Side-chain changes in a nanobody directed at a HigA antitoxin

The target is a HigA family addiction module antitoxin from Lactobacillaceae.

Target sequence: MLKNNIPTPKLSEILYEEFMVPLNVSIKMIARATNESTSIIQDILNDKKKITVNISTGLGKLFGVSPKYFFNIQNEIELRNTKYMSTTKTSIPKNKGMLVLIN

Starting nanobody, numbered sequentially along the chain: QVQLVESGGGLVQAGGTLKLSCAASGSISSFNIVAWYRQAPGKQRELVASITIGGNTIYADSVKGRFTISKDNAENTLYLRMNSLKPEDTAVYYCKAVRVLRYSPLSYWGQGTQVTVSS

This is the structural model for those sequences.
Amino acid sequence: MLKNNIPTPKLSEILYEEFMVPLNVSIKMIARATNESTSIIQDILNDKKKITVNISTGLGKLFGVSPKYFFNIQNEIELRNTKYMSTTKTSIPKNKGMLVLIN
Amino acid sequence: QVQLVESGGGLVQAGGTLKLSCAASGSISSFNIVAWYRQAPGKQRELVASITIGGNTIYADSVKGRFTISKDNAENTLYLRMNSLKPEDTAVYYCKAVRVLRYSPLSYWGQGTQVTVSS
């Protein structure tokens, strides 16, 4: 098993597991901070919608990071997934442990 | 290694006031979020209040209007002023500091300070 065939975490996993759960932040709090409906926030958490720069700005204010922090993470994950998929011929198994390894 | 040390807890009668302090061994201004949590016996630890590096605050609904979070970057200290205390506020209060690295926050916890509110 190659170490780098572990899937890159999804933005939704980072947002939920690394920010929302440890800080006890609800979907309602995010909806208010981003001026979006709770339905849109739920779609983001279910990987049905990508975040916009405006949503990233609200998340940055809420979590004390730069306005582009989450948007840049989203783009870097997508870029890595594109490069990884184009350079391999095997399916990438889903794995939630990657961030834990780098912590 | 960051160390957080809470103080200011104790026994107080209902309706009373306490001010909790959390002294950080490093620069508190470097943390993206600093926060107070509490845990009552037999209950899960819950967020009480948080303040971000940019000054945004969050309060649990149960403490809004009664508690105030603040920080003093020069003193490297996080505060929680608790007014109109109720027996339901009885818990161990924990200080938390969060530094966000590229993809992941790192959290540091204090040891806790007991607050007991008698009826």

All structures and binding outcomes described here are computational predictions, not measurements.

The first step combines Val100Thr and Tyr103Ile in CDR3, and the predicted effect on binding is strongly negative. In the parent, the best design so far, Val100 rests against the target's Phe19, Val65 and Tyr69, while Tyr103 lies against target Ile73 and hydrogen-bonds to Glu76 and Arg80. The variant cannot be placed reliably on the target. Threonine brings a hydroxyl into a greasy patch and isoleucine removes a polar tip, so either could be responsible.

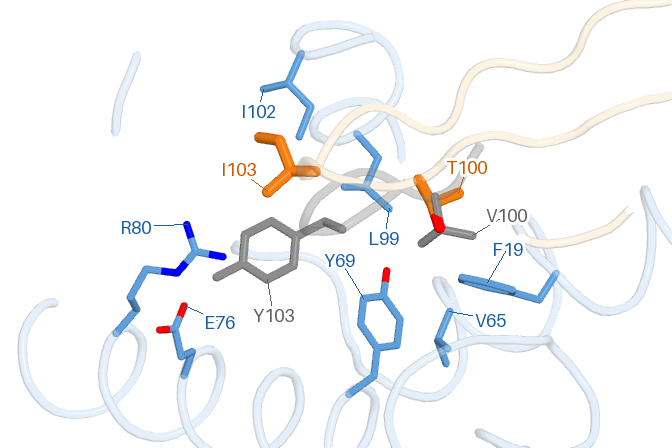
Tyr103Ile and Val100Thr on the parent's pose near target Phe19, Tyr69 and Glu76, with old side chains gray, new ones orange and target residues blue. These views use one predicted model apiece and draw its polar contacts as dashes; the text goes by what most predictions agree on, which may be fewer bonds.

Given Thr52Arg in CDR2 and Pro105Lys in CDR3, the next variant is expected to fall far short of the parent. Thr52 sits against the target's Gly64, and Pro105 against its Glu18 and Phe19. No dependable complex emerges, perhaps because long, charged side chains suit these close contacts poorly.

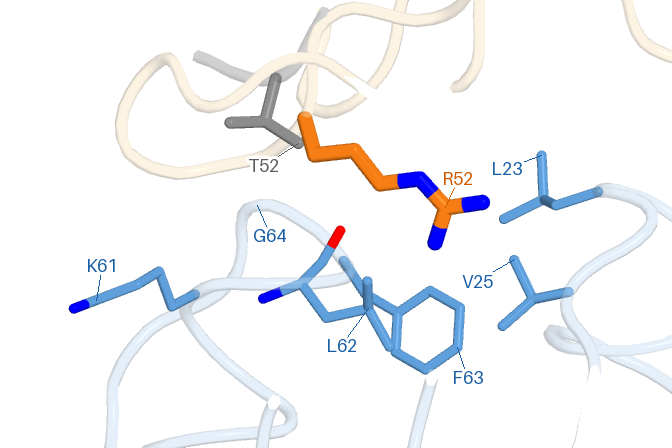
Thr52Arg overlaid on the parent's pose beside target Leu62, Phe63 and Gly64.

For Asn32Tyr, Ser104Thr and Pro105Gly together, modelled binding is weaker than the parent's. Asn32, in CDR1, hydrogen-bonds to the backbone of target Gly64, whereas Ser104 only grazes the target. The variant's pose is uncertain, but it gives up both that amide and the proline ring that meets target Phe19.

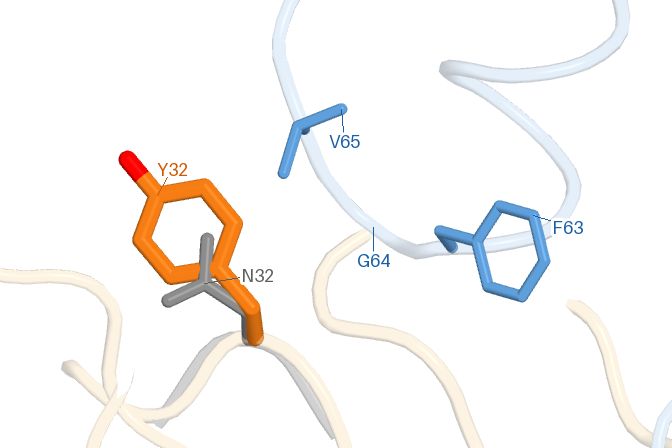
Asn32Tyr overlaid on the parent's pose near target Phe63, Gly64 and Val65.

With Asn32Ser, Asn56His and Tyr103Pro, the binder is predicted to hold the target much less firmly. Again no orientation is convincing. Asn56, in CDR2, had little contact to lose, but serine may be too short to reach target Gly64, and proline cannot donate a hydrogen bond to target Glu76.

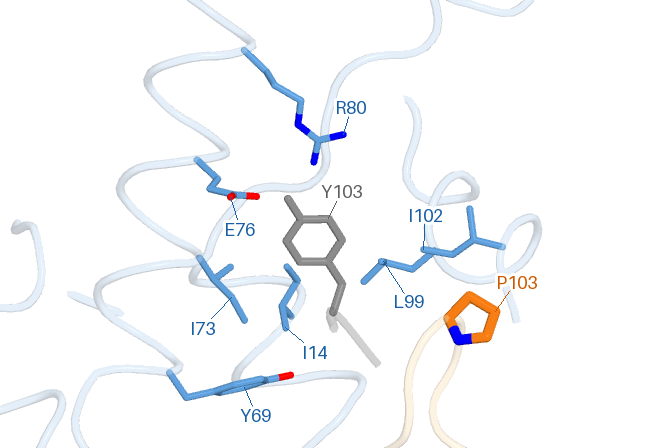
Tyr103Pro overlaid on the parent's pose among target Ile73, Glu76 and Arg80.

The complex bearing Asn32His and Pro105Asn is predicted to be looser than the parent's. Its geometry remains unresolved. Histidine may not reproduce the bond to target Gly64, and asparagine is a polar replacement for a ring lying against target Phe19.

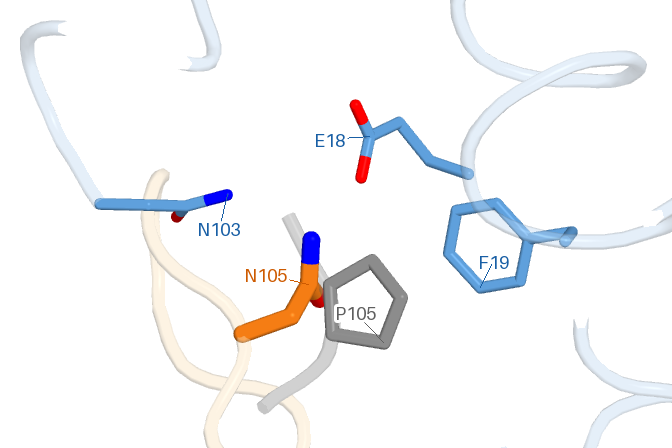
Pro105Asn overlaid on the parent's pose beside target Glu18 and Phe19.

When the binder is modified through Ile33Arg, Tyr103Val and Ser104Asn, its computed affinity falls steeply. Ile33, in CDR1, normally touches the target's Leu23 and Phe63, an unpromising setting for a charge, and valine offers nothing to target Glu76. Without a trustworthy structure these remain inferences, and the starting design is still the parent.

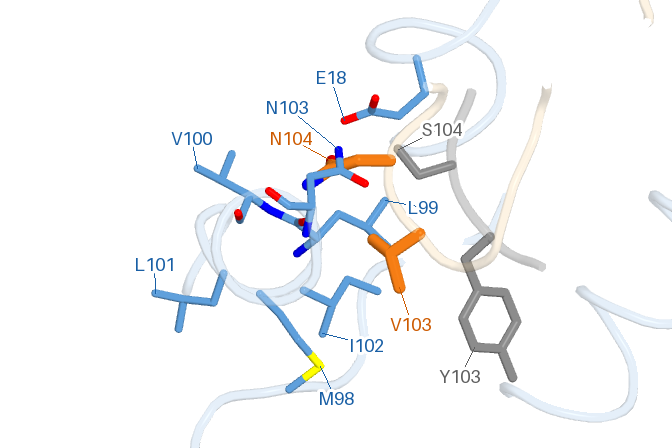
Tyr103Val and Ser104Asn overlaid on the parent's pose near target Glu18 and residues Met98 to Asn103.

The effect of Gly54Phe, alone in CDR2, on predicted binding is positive. Glycine made no lasting contact, whereas the new ring lies against target Gly64 and Val65. Because the target's glycine has no side chain, it probably leaves a flat surface for the ring to cover. The gain comes despite weakened contacts between binder residues 33, 37 and 47 and the target's Pro22 to Asn24 loop, although binder Tyr37 now reaches Asn24. This variant becomes the parent.

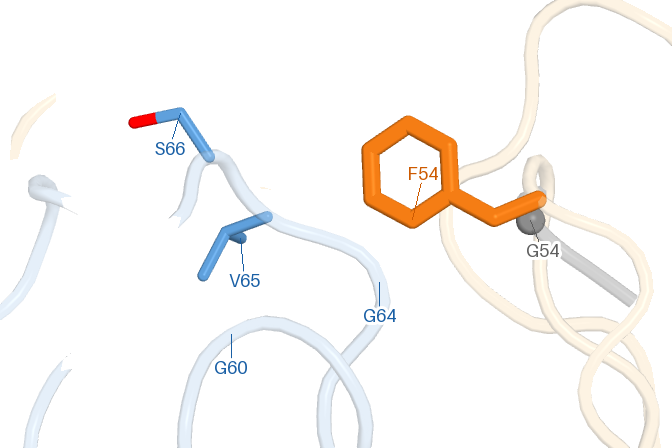
Gly54Phe beside target Gly60, Gly64, Val65 and Ser66.

Given Tyr103His, the variant is expected to roughly equal the parent. Histidine keeps the contact with target Ile73 and the hydrogen bond to Glu76, while losing touch with Leu2. A smaller ring that can still donate a hydrogen bond appears sufficient. The parent retains tyrosine.

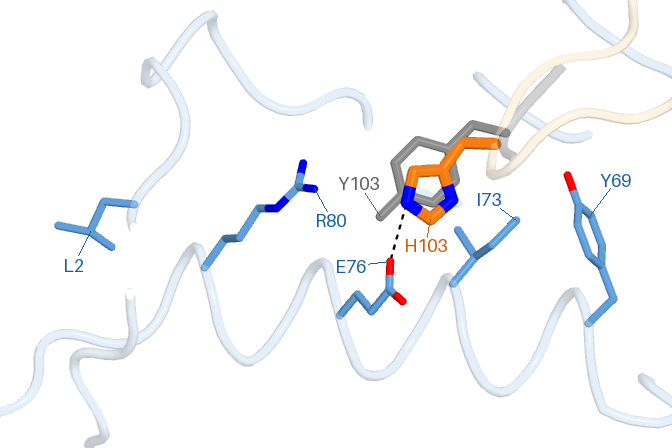
Tyr103His among target Leu2, Ile73 and Glu76.

For the variant with Leu101Gly and Pro105Ile in CDR3, modelled binding is far stronger than the parent's. The binder's leucine only brushed target Tyr69, whereas the glycine's backbone hydrogen-bonds to it. The backbone of binder Tyr103 also bonds to Tyr69, while that of Arg102 lets go. Ile105 keeps target Phe19 and exchanges Glu18 for Pro22 and Leu23. Glycine may let the loop settle while isoleucine covers more nonpolar surface, but their contributions cannot be separated. Both are carried forward.

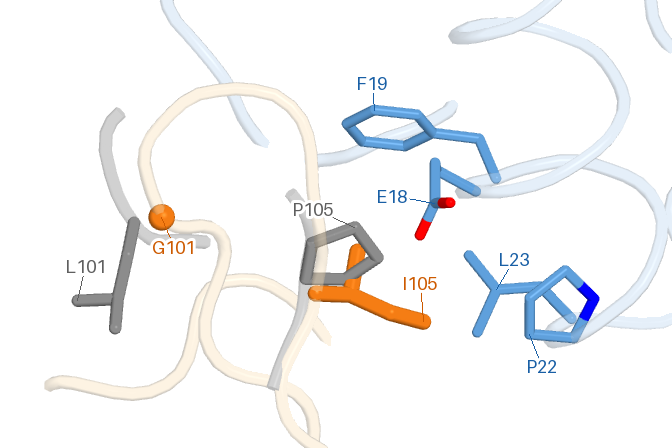
Pro105Ile and Leu101Gly, with target Glu18, Phe19, Pro22 and Leu23.

With Thr52Asn, Ile53Val and Tyr103Arg, the binder is predicted to hold the target more firmly. Threonine merely touched target Gly64; asparagine keeps that contact, adds Phe63 and hydrogen-bonds to the backbone of Lys61 and Leu62. Its amide may be satisfying exposed carbonyls at the end of a target helix. Val53 meets Gly64 as isoleucine did. Arg103 gives up the tyrosine's broader contacts for a salt bridge with target Glu76 and a main-chain hydrogen bond with target Leu101. The pose shifts, restoring contacts of binder Ile33 and Tyr37 with the target's Leu23 and Pro22, respectively. All three substitutions enter the parent.

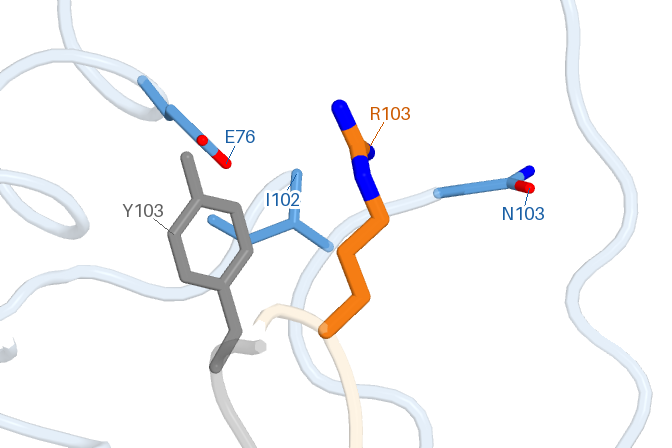
Tyr103Arg near target Glu76, Ile102 and Asn103, with the earlier binder laid onto the new pose.

The complex bearing Val100Ile, Arg102Tyr and Ser107Asp, all in CDR3, is predicted to be about as tight as the parent's. Ile100 meets the same target residues as valine. Tyr102 exchanges a salt bridge with target Glu76 for contact with Asn72, and Asp107 loses a main-chain bond to target Gly97. A renewed bond from binder Gly101 to target Tyr69 may partly compensate. None of the substitutions is kept.

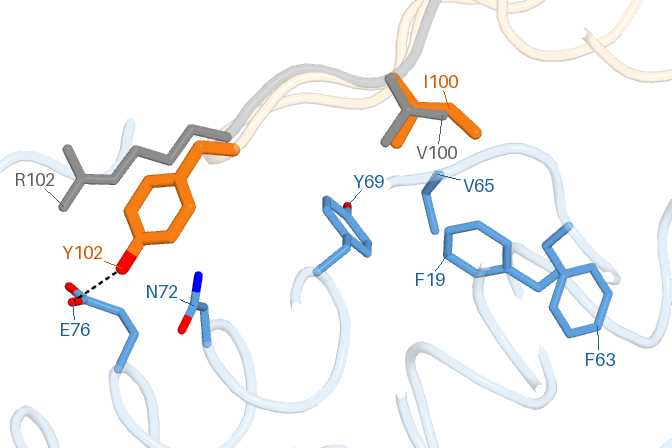
Val100Ile and Arg102Tyr with target Phe19, Val65, Tyr69, Asn72 and Glu76.

Through Asn52Thr, Arg103Tyr and Leu106Val, the binder's computed affinity falls. Threonine loses the bonds to the target backbone at Lys61 and Leu62, and the pose moves. Tyrosine finds no stable partner in place of target Glu76 and Leu101. Valine, shorter than leucine, no longer reaches target Met98, so the losses are spread over both CDR2 and CDR3.

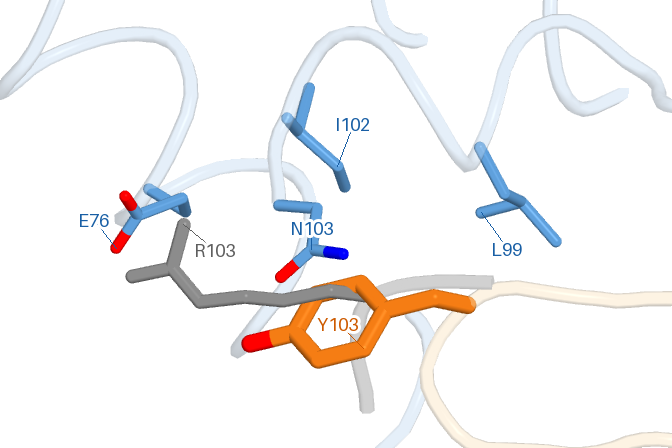
Arg103Tyr near target Glu76, Leu99, Ile102 and Asn103.

The predicted effect of Asn52Thr with Ile105His is strongly negative. Position 52 again retains only target Gly64, and the binder shifts. In the parent, Ile105 now lies against target Glu18, Phe19 and Leu101 and pairs its backbone with Leu99. Histidine keeps Phe19 and bonds to the Glu18 backbone, but loses both Leu99 and Leu101. A nonpolar side chain may be better at holding this target strand.

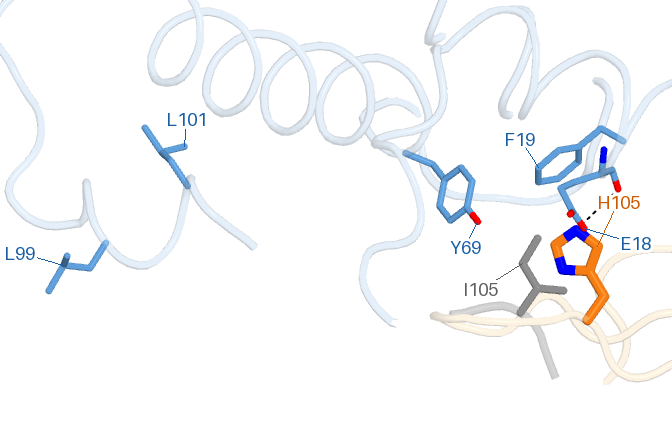
Ile105His among target Glu18, Phe19, Leu99 and Leu101.

Given Asn32Tyr alone, the variant is expected to fall far short of the parent. The asparagine's hydrogen bond to the target Gly64 backbone is removed, and no reliable pose remains. Here the loss belongs to a single substitution. Together with the earlier serine and histidine variants, it suggests that the site favors an amide of this particular reach.

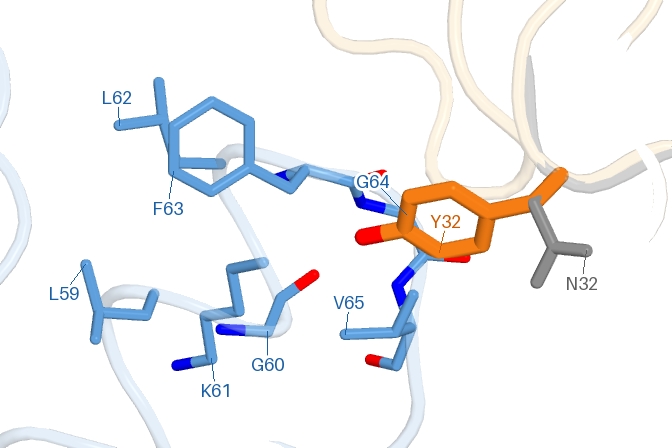
Asn32Tyr overlaid on the parent's pose beside target residues Leu59 to Val65.

For Asn52Thr with Leu106Glu, modelled binding is far weaker than the parent's. The bonds to target Lys61 and Leu62 disappear, the pose shifts, and glutamate fails to maintain leucine's nonpolar contact with target Met98. All three variants that restore Thr52 fare worse, which points to the asparagine's value, although none tests it alone.

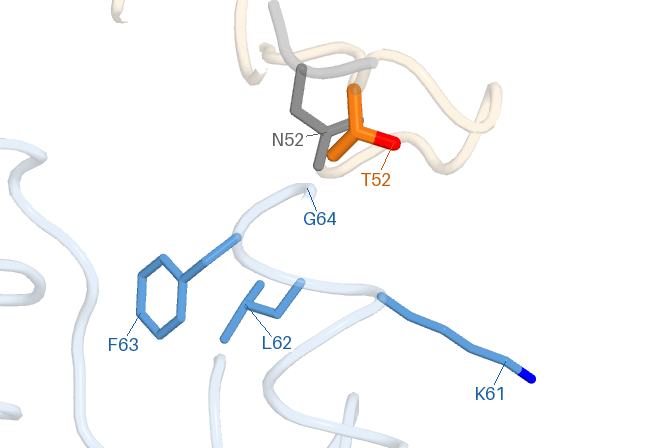
Asn52Thr beside target Lys61, Leu62, Phe63 and Gly64.

With Ile58Val, Arg102Lys and Ser107Gly, the binder is predicted to hold the target much less firmly. Shortening Ile58, in CDR2, leaves only a glancing contact with target Met29. Lysine does not sustain the salt bridge to target Glu76, and glycine drops the backbone bond to Gly97. Those two bonds were lost earlier with little net cost, so the damage may owe more to reduced packing, which includes binder Phe54 leaving target Val65 and binder Ile105 leaving target Leu101.

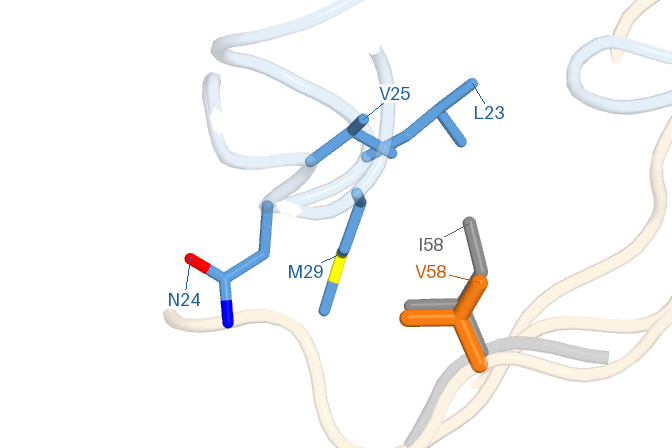
Ile58Val near target Leu23, Asn24, Val25 and Met29.

The complex bearing Val53Tyr, Val100Phe and Leu106Phe is predicted to be about as tight as the parent's. Each ring keeps its predecessor's target partners: Gly64 for position 53, Phe19, Val65 and Tyr69 for position 100, and Met98 for position 106. Binder Gly101 regains its bond to target Tyr69, while Arg102 loses its salt bridge. The added bulk seems tolerated without benefit, and the parent stands.

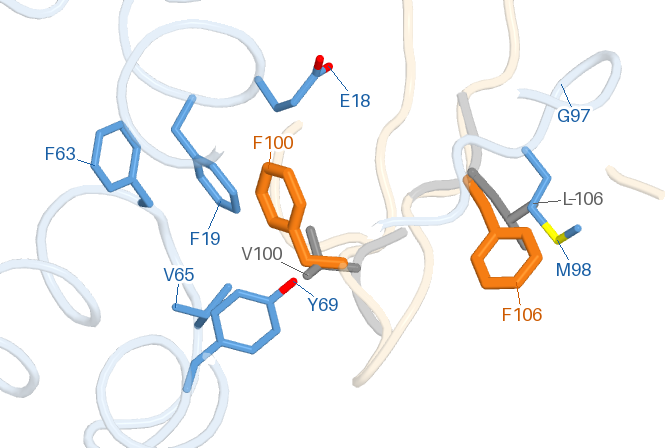
Val100Phe and Leu106Phe with target Phe19, Val65, Tyr69 and Met98.

The best design overall therefore carries Thr52Asn, Ile53Val, Gly54Phe, Leu101Gly, Tyr103Arg and Pro105Ile. It has a confidently modelled interface and is predicted to bind far better than the starting nanobody.

Final sequence: QVQLVESGGGLVQAGGTLKLSCAASGSISSFNIVAWYRQAPGKQRELVASINVFGNTIYADSVKGRFTISKDNAENTLYLRMNSLKPEDTAVYYCKAVRVGRRSILSYWGQGTQVTVSS

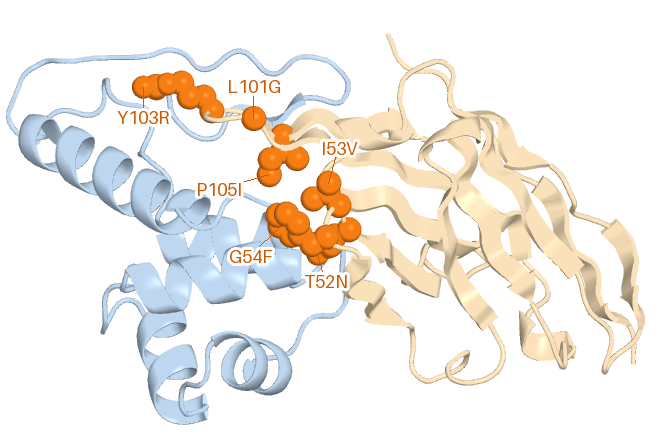
The final complex, with the target pale blue, the binder pale orange and side chains that differ from the start as orange spheres.

Against this target, the predictions favor short amides at binder positions 32 and 52 to hydrogen-bond with the target backbone between Lys61 and Gly64, and an aromatic ring at position 54 to cover Gly64 and Val65. Binder Ile33 and Ile58 supply nonpolar contacts nearby, with framework Tyr37 and Leu47 meeting the target's Pro22 to Asn24 loop. In CDR3, the predictions favor a hydrophobic residue at 100, glycine at 101 together with isoleucine at 105, and leucine or phenylalanine at 106 to reach target Met98. Position 103 does best with a hydrogen-bond donor for target Glu76, arginine in the final pose, and the CDR3 backbone pairs with the target between Gly97 and Leu101.

The clearest change to avoid is tyrosine at binder position 32. On the less direct evidence of combined substitutions, the predictions also disfavor polar or charged side chains at 33, 100, 105 and 106, shorter ones at 58 and 106, and purely nonpolar ones at 103.